Target, a gamma-butyrobetaine hydroxylase-like N-terminal domain protein from a Rickettsiales bacterium: MKTPIPKRIKLVKDKDKVLFEYDNGNYLVLSSTYLRFKSPSAENKFNKNKDESFFSKVKLVKIEKVGNYAIKLVFDDNHSTGIYSWAYITQIGQEYQKTLNP

Starting minibinder, 84 residues: QEIDIDQNTVLKVKYYDKNRQEFKSTNKKTGKEGKLIIDYKKRRLIIEDDGKIYIENNASKAELEQFKESIYPFLTKKDLAALQ

Predicted complex (target, then binder):
């Protein structure tokens, strides 16, 4: 299985979602709330906040490239330590889509 | 904000064993170099790129293996075959 690499990543004007565009015409939209909830950082893994709604008001500040392999997301709750690899973004995107399309 | 992802990076294996794998990155366009360390024993991922260092701590073996899927496109054919 090959991990798709986004061609372009957009932080929308309202700072509440990220659009991942792929070169096969596919795209993925993930909310800031969902991305914060799924943060892969060590801090987030020890956190007992297991409900996405806990982060319902969290928005993004910016996106940073981490080489060509990943991004770091900076959130307005001062969380900025998670590294989201392309494989991880695909995984959590697939998980989210399953919750929308029963 | 918009970010375009280009694929001018080549990774080469610098060190490899079951506990630790190290890669050197080179940007073909700029000549800039970086480093990538996957440490299964310490459960740590370290990425040095463009003078910045990014560290993921407390990573499981499964999470480190998943991260490697994101770097496979940047490896040489020889190194990719050796890692699979």
């Amino acid at each position: 299985m090959k991990t798709p690499i986004p061609k372009r990543i957009k932080l929308v004007k309202d700072k509440d979602k990220v659009l991942f565009e792929y070169d096969n015409g596919n795209y993925l939209v993930l909310s800031s709330t969902y991305l914060r909830f799924k943060s892969p950082s060590a801090e987030n893994k020890f956190n007992k906040n297991k409900d996405e709604s806990f982060f319902s008001k969290v928005k993004l500040v910016k996106i940073e490239k981490v080489g060509n392999y990943a991004i770091k997301l900076v959130f307005d709750d001062n969380h900025s330590t998670g590294i989201y690899s392309w494989a991880y973004i695909t995984q959590i995107g697939q998980e989210y889509q399953k919750t929308l399309n029963p | 904000q918009e970010i375009d992802i280009d694929q001018n990076t080549v990774l080469k294996v610098k060190y490899y064993d079951k506990n630790r794998q190290e890669f050197k990155s080179t940007n073909k366009k700029t000549g800039k170099e970086g480093k990538l360390i996957i440490d299964y024993k310490k459960r740590r991922l370290i990425i040095e790129d463009d003078g910045k260092i990014y560290i993921e701590n407390n990573a499981s073996k499964a999470e480190l293996e998943q991260f490697k899927e994101s770097i496979y496109p940047f490896l040489t054919k020889k190194d990719l075959a050796a890692l699979q």

The binder's first strand paired with the target strand running from K7 to L11. Its sheet and first helix surrounded target V66 to Y69, and the helix also reached K45 and S85 to Q91. All structures and outcomes here were computed by prediction, not measured. Each mutant was compared with the incumbent, the best design up to that point. Changes always name binder residues, and the partners they touch belong to the target.

The first mutant was Q1->W/I5->V/N58->L/E63->Q. Q1 had hydrogen-bonded to the target's I63 backbone, I5 lay against P6, K7, K65 and W86, N58 touched A42 and K45, and E63 formed a salt bridge with K45. The modelled interface deteriorated. W1 left I63 for L11, the shorter V5 lost K65 but touched I9, and both links to K45 disappeared. Any of these losses could have contributed.

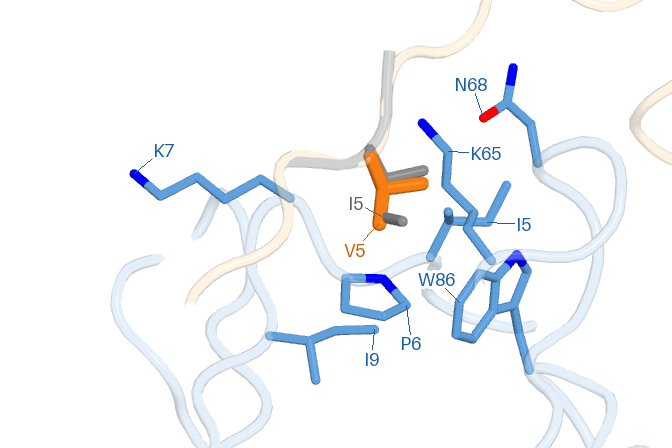
I5->V near target P6, K7, I9, K65 and W86, with the old side chain gray, the new one orange and target residues blue. Dashes in these pictures mark polar contacts in a single prediction; the text counts only contacts that most of the models share.

Next came D4->E/D49->N/Q66->A/E69->D. D4 had paired with target R8, D49 bonded to the G67 backbone, Q66 contacted A87, Y88 and Q91, and E69 bonded to T3. Again the modelled interface deteriorated. E4 kept the salt bridge, but N49 and D69 only grazed their partners. A66 bonded to S85 through its backbone, yet was probably too short to cover A87 and Y88.

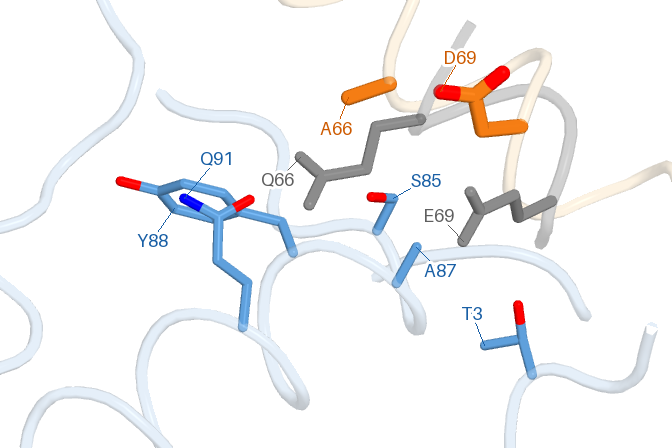
Q66->A/E69->D beside target T3, S85, A87, Y88 and Q91.

Q1->F/E2->Q altered the strand's tip, where Q1 bonded to target I63 and E2 rested on K10. The modelled interface deteriorated. F1 packed against L11 and I63, and Q2 against R8 and K10. The added packing may not have repaid the loss of a hydrogen bond and of an acid beside two basic residues.

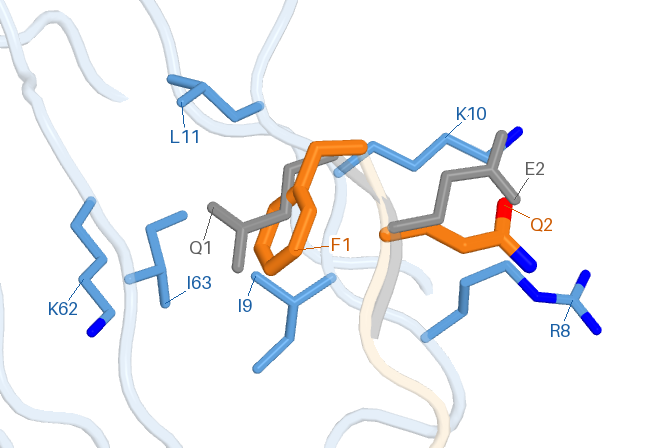
Q1->F/E2->Q with target R8, K10, L11 and I63.

In E56->Q/E63->Q/Q66->L, the old E56 had only skirted target P40 and I83, E63 paired with K45, and Q66 lay on A87 and Y88 while bonding to Q91. The modelled interface improved, and this mutant became the incumbent. Q56 and Q63 both bonded to the P40 backbone, Q56 packed on I83, and L66 covered A87 and Y88. Amides can donate hydrogen bonds to a carbonyl where carboxylates cannot, and leucine suits a nonpolar patch. Both effects may have helped, although E63->Q had also appeared in an unsuccessful mutant.

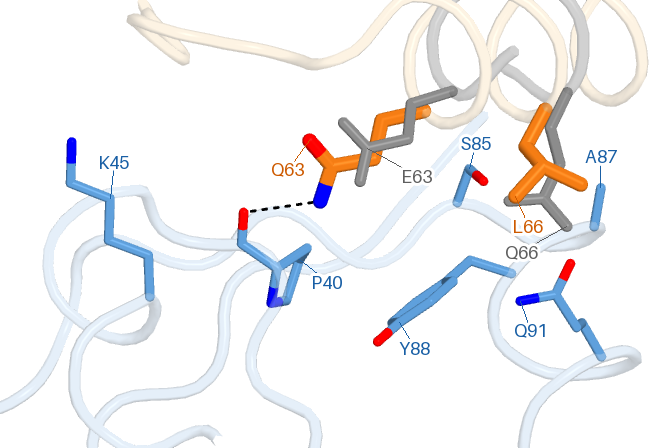
Q66->L/E63->Q with target P40, K45, A87, Y88 and Q91.

D4->S/L11->M/L66->M/I71->L replaced the acid facing target R8 and three hydrophobic residues: L11 and I71 on Y69, and L66 on A87 and Y88. The modelled interface deteriorated. The hydrophobic replacements kept those partners, while S4 lost the salt bridge, although E2 picked one up with R8. The contacts offered no clear explanation.

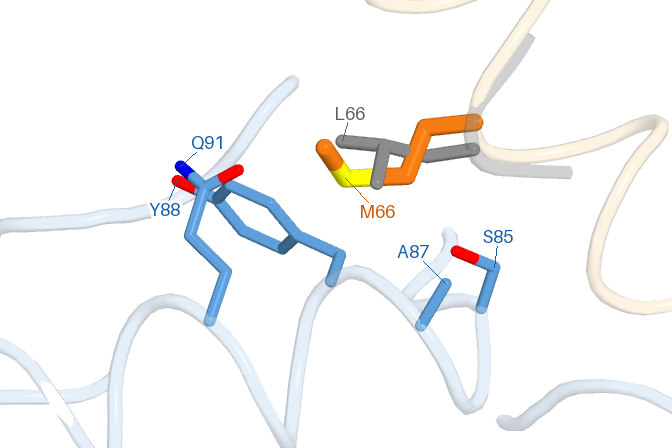
L66->M against target A87, Y88 and Q91.

Q1->S/D6->S put serines where Q1 had contacted target L11 and I63 and D6 had bonded to N68. This time the modelled interface improved, and both were carried forward. S1 gave up I63 but retained the backbone pairing with L11. S6 bonded to N68 through both side chain and backbone, plausibly securing the loop after the first strand, though neither change was tested alone.

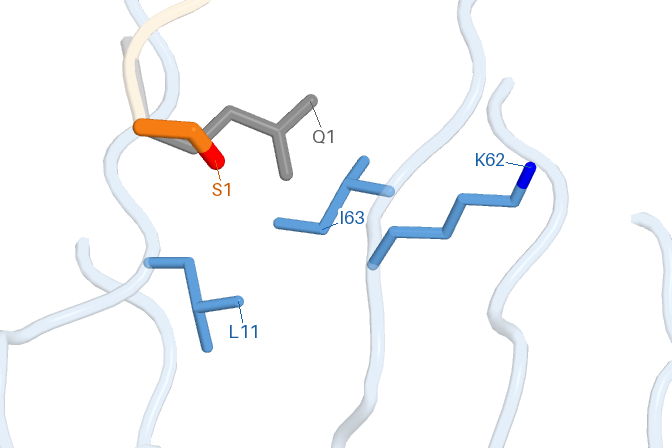
Q1->S near target L11, K62 and I63.

I3->V/Y54->F trimmed two side chains. I3 had packed on target I63 and K65, while Y54 lay on V66 and K72 and bonded to the K65 backbone. The modelled interface was essentially unchanged, so the incumbent stayed. V3 and F54 kept their packing partners, and V3 added I9. The tyrosine hydroxyl appeared dispensable.

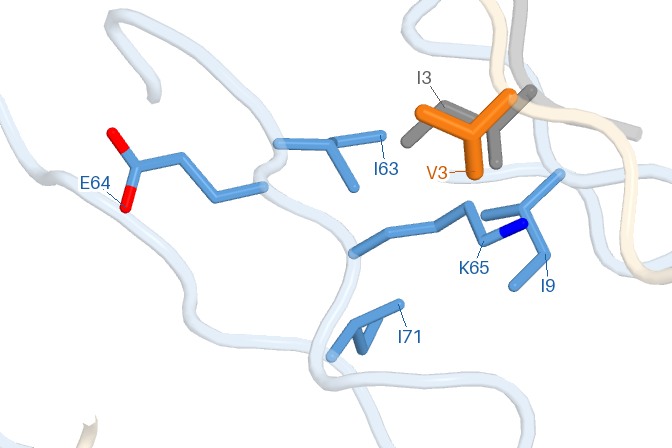
I3->V among target I9, I63 and K65.

T9->A/Q56->H/L66->I followed. T9 had bonded to target N68 and touched Y69, Q56 contacted P40 and I83, and L66 covered A87 and Y88. The modelled interface deteriorated. H56 kept the P40 bond but left I83, and I66 retained its patch. A9 had no hydroxyl to offer N68, and the binder's S6 lost its bonds there too, suggesting that these polar contacts supported each other.

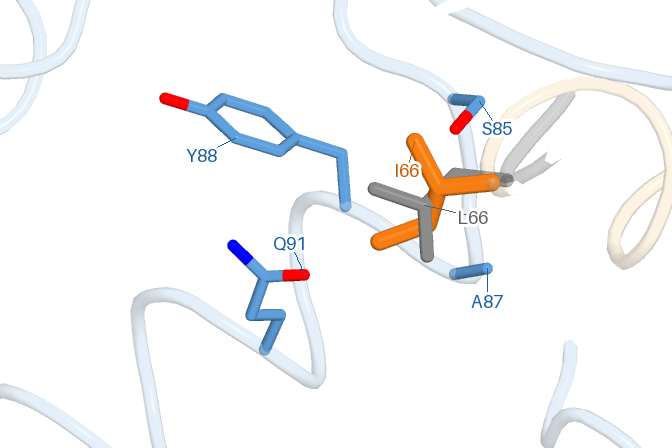
L66->I beside target A87, Y88 and Q91.

In Y54->Q/Q56->W/F67->R/E69->F, the outgoing Y54 had packed on target V66 and K72, Q56 on I83, and F67 on Y69 and S85, while E69 made little contact. The modelled interface deteriorated sharply. The binder could not be placed reliably, so the new contacts were unknown. Replacing two packed aromatic rings with polar or charged groups was a plausible cause.

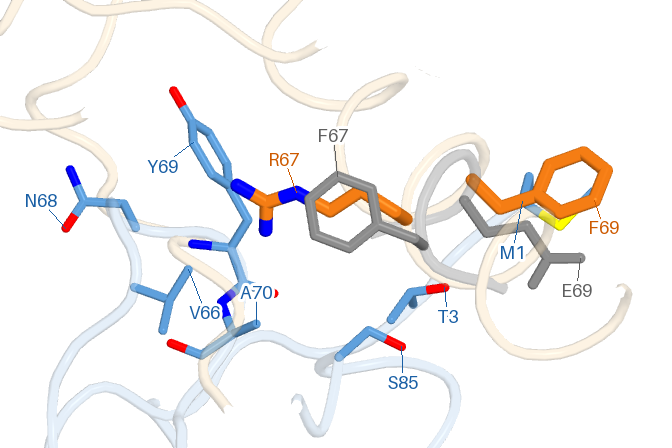
E69->F/F67->R, overlaid on the incumbent's pose, near target T3, Y69 and S85.

S1->Q/Q56->F/F67->E restored the original first residue, whose backbone paired with target L11, and replaced Q56 at P40 and F67 at Y69 and S85. A large deterioration of the modelled interface followed. Q1 regained I63, but F56 could not hydrogen-bond to P40, and E67 lost Y69. A carboxylate was probably a poor substitute for a ring at this packed position.

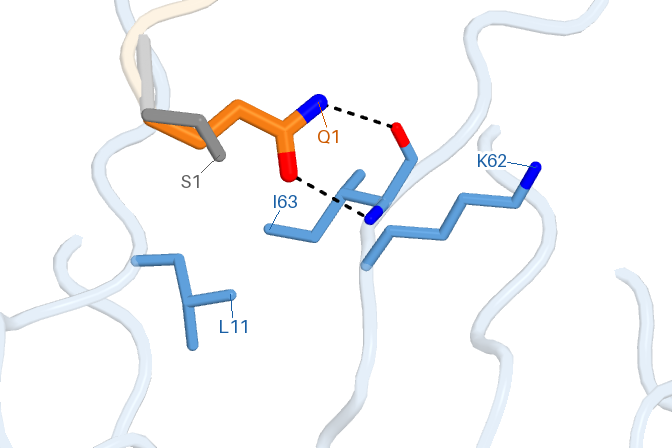
S1->Q near target L11, K62 and I63.

I3->Y/S60->T/L66->Y/F67->W enlarged I3 on target I63 and K65, L66 on A87 and Y88, and F67 on Y69 and S85. S60 had no lasting partner. The modelled interface deteriorated. Y3 added a bond to the I63 backbone and Y66 reached Q91, but W67 left Y69 for A70 and I83. The lost Y69 packing may have outweighed those gains.

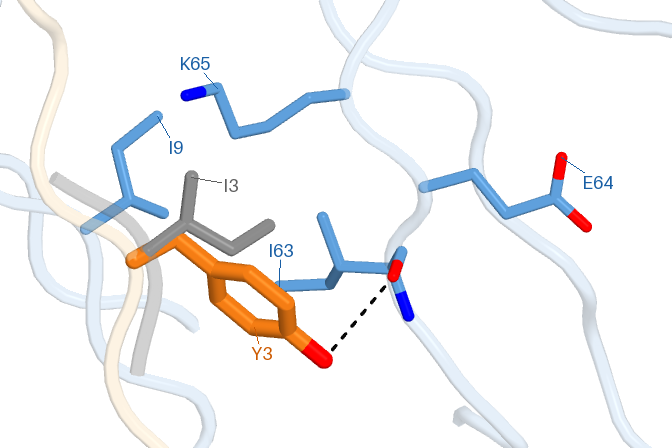
I3->Y among target I9, I63 and K65.

L11->F/F74->I changed two residues packed on target Y69, with F74 also covering the target's I5 and N68. The modelled interface deteriorated. F11 still touched Y69, but I74 reached only I5, and the side chains of binder S6 and T9 lost their bonds to N68. The broad ring at 74 may have helped hold that corner together.

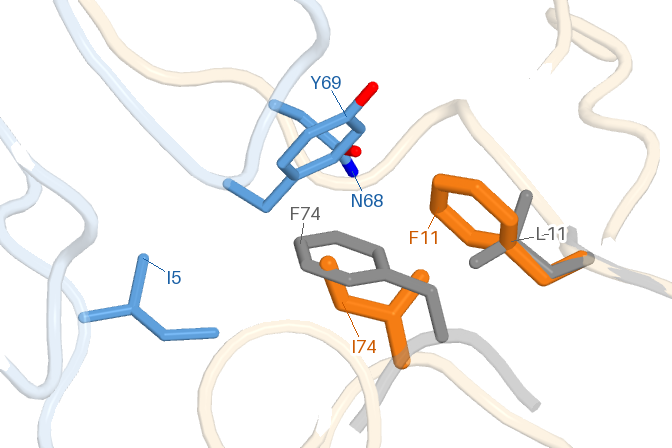
F74->I/L11->F around target I5, N68 and Y69.

Before E2->F/L11->D/Q56->M/Q63->Y, E2 had formed a salt bridge with target R8, L11 packed on Y69, and both glutamines bonded to P40. The modelled interface deteriorated greatly. Y63 made new bonds to the I83 and S85 backbones, but the salt bridge and both P40 bonds vanished. D11 bonded to Y69, yet placing a charge among hydrophobic neighbors was probably costly.

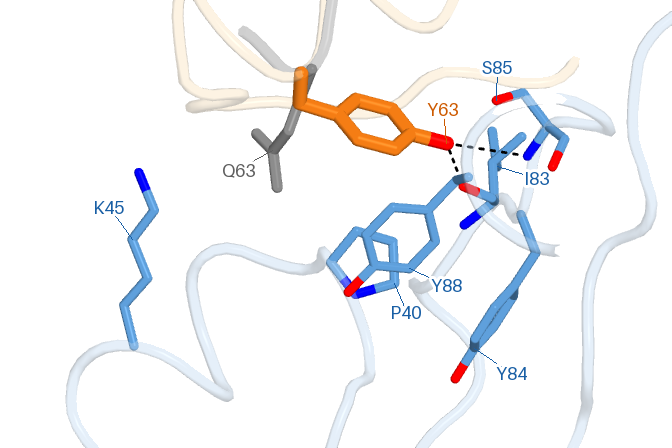
Q63->Y with target P40, I83, S85 and Y88.

Q7->M/L36->V/Y54->F/K77->E involved Q7, which grazed the target's I5, and Y54, which contacted K65, V66 and K72. L36 and K77 had no persistent partners. The modelled interface improved, and all four changes entered the incumbent. M7 packed on target I5, V36 joined the residues around Y69, F54 remained on V66, and E77 made no steady contact. Since Y54->F had earlier been part of a neutral mutant, the new nonpolar contacts at 7 and 36 were the likelier contributors.

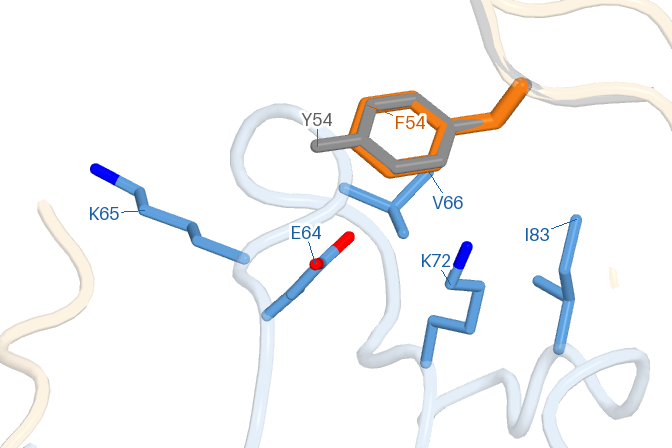
Y54->F near target K65, V66 and K72.

S1->V/F54->E/Q63->H/E69->N altered S1 beside target L11, F54 on V66, Q63 on P40 and E69 near T3. The modelled interface deteriorated markedly. V1 kept the strand pairing, and H63 and N69 gained hydrogen bonds, but the binder's Q56 lost its bond to P40. E54 formed a salt bridge with K72 while also approaching E64. Repulsion there, and a charge against nonpolar V66, may have outweighed the bridge.

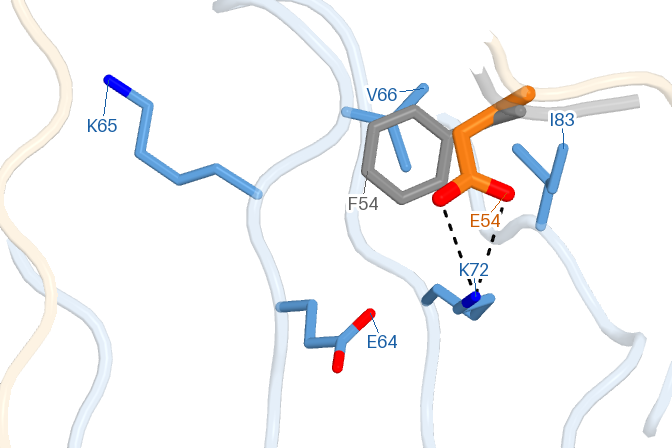
F54->E among target E64, V66 and K72.

D49->L/L66->K/S70->A replaced D49 on target G67, L66 on A87 and Y88, and S70, which bonded to the W86 and A87 backbones. The modelled interface deteriorated steeply. L49 scarcely reached G67, K66 lost Y88, and A70 made only glancing contacts. Removing the serine hydroxyl probably left those backbone groups without a partner.

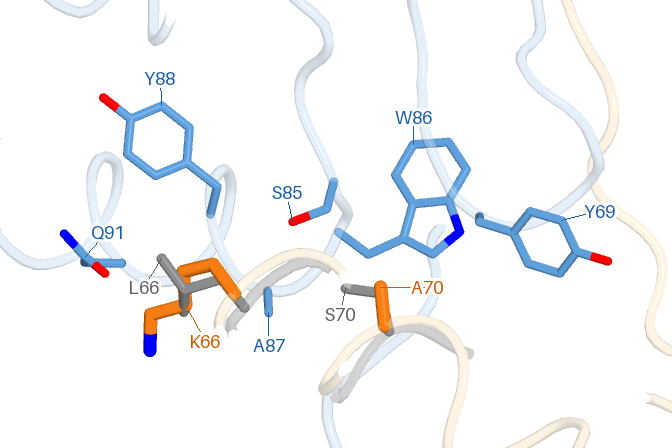
L66->K/S70->A along target S85, W86, A87 and Y88.

D4->W/S70->Y put large rings in place of D4, paired with target R8, and S70, tucked against W86 and A87. The modelled interface deteriorated severely, and no reliable binding arrangement emerged. Tyrosine probably could not fit where serine had sat so close to the backbone, though the loss of D4 may also have mattered.

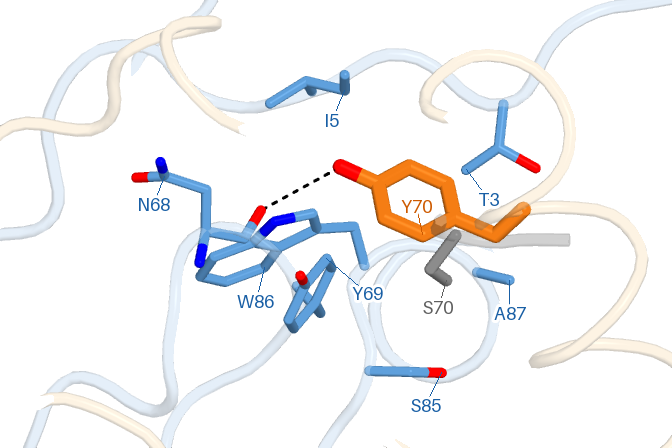
S70->Y near target Y69, W86 and A87.

In E2->L/D49->V/F67->Y/F74->Y, E2 had bridged target R8 and K10, D49 touched G67, and both phenylalanines packed on Y69. The deterioration of the modelled interface was large. L2 lost both salt bridges, while V49 stayed on G67. The new hydroxyls bonded to the I83 and N68 backbones, but Y67 left Y69. The extra bonds apparently could not offset the lost charge pairing and ring contact.

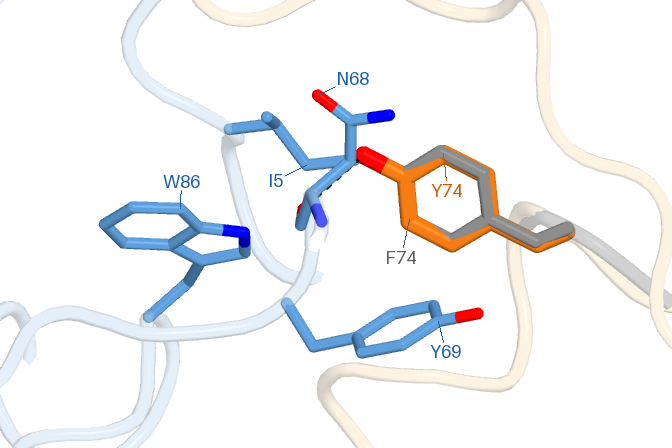
F74->Y beside target I5, N68, Y69 and W86.

S1->T/E2->W/L45->Q/I55->P changed S1, paired with target L11, and E2, bridging R8 and K10. L45 and I55 had little or no target contact. The modelled interface deteriorated. W2 spread from R8 to E21, but T1 lost the backbone pairing and the strand's salt bridges disappeared. Proline, which lacks a backbone NH, may also have disturbed the binder's own sheet.

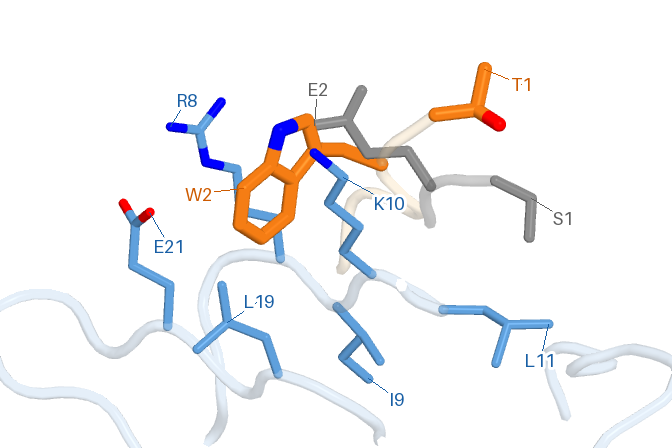
E2->W/S1->T with target R8, K10, L11, L19 and E21.

The best design overall carried Q1->S/D6->S/Q7->M/L36->V/Y54->F/E56->Q/E63->Q/Q66->L/K77->E. Its modelled interface was confidently predicted and greatly improved over the start.

Final sequence: SEIDISMNTVLKVKYYDKNRQEFKSTNKKTGKEGKVIIDYKKRRLIIEDDGKIFIQNNASKAQLELFKESIYPFLTEKDLAALQ

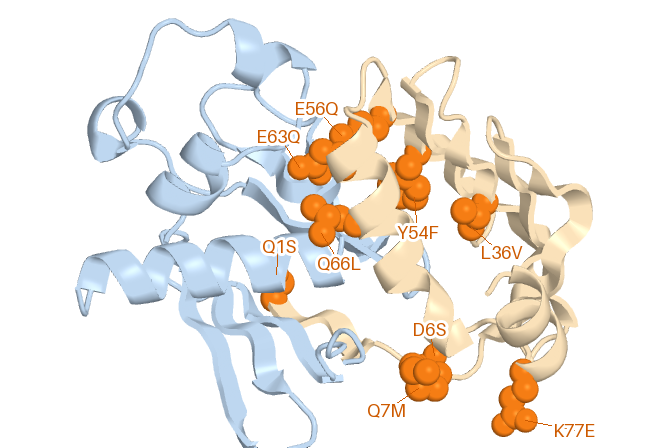
The final complex, with the target pale blue, the binder pale orange and the side chains that differ from the start as orange spheres.

Because the changes came in groups, the preferences at single positions remain inferences. The predictions favor a binder strand paired with target K7 to L11, with serine at 1, acids at 2 and 4 facing R8 and K10, and aliphatic residues at 3 and 5. They favor a hydrophobic enclosure for target Y69, built from binder L11, V36, I47, F67, I71 and F74, with M7 on the target's I5 and an aromatic ring at 54 over V66. Small hydroxyl side chains suit the polar anchors: binder S6 and T9 at N68, and S70 at the W86 and A87 backbones. Glutamines at 56 and 63 suit the region of P40, and leucine at 66 suits A87 and Y88. The predictions argue against charges at 11, 54, 66 or 67, against either enlarging S70 or removing its hydroxyl, and against bulkier rings at 67 that gain contacts elsewhere but lose target Y69.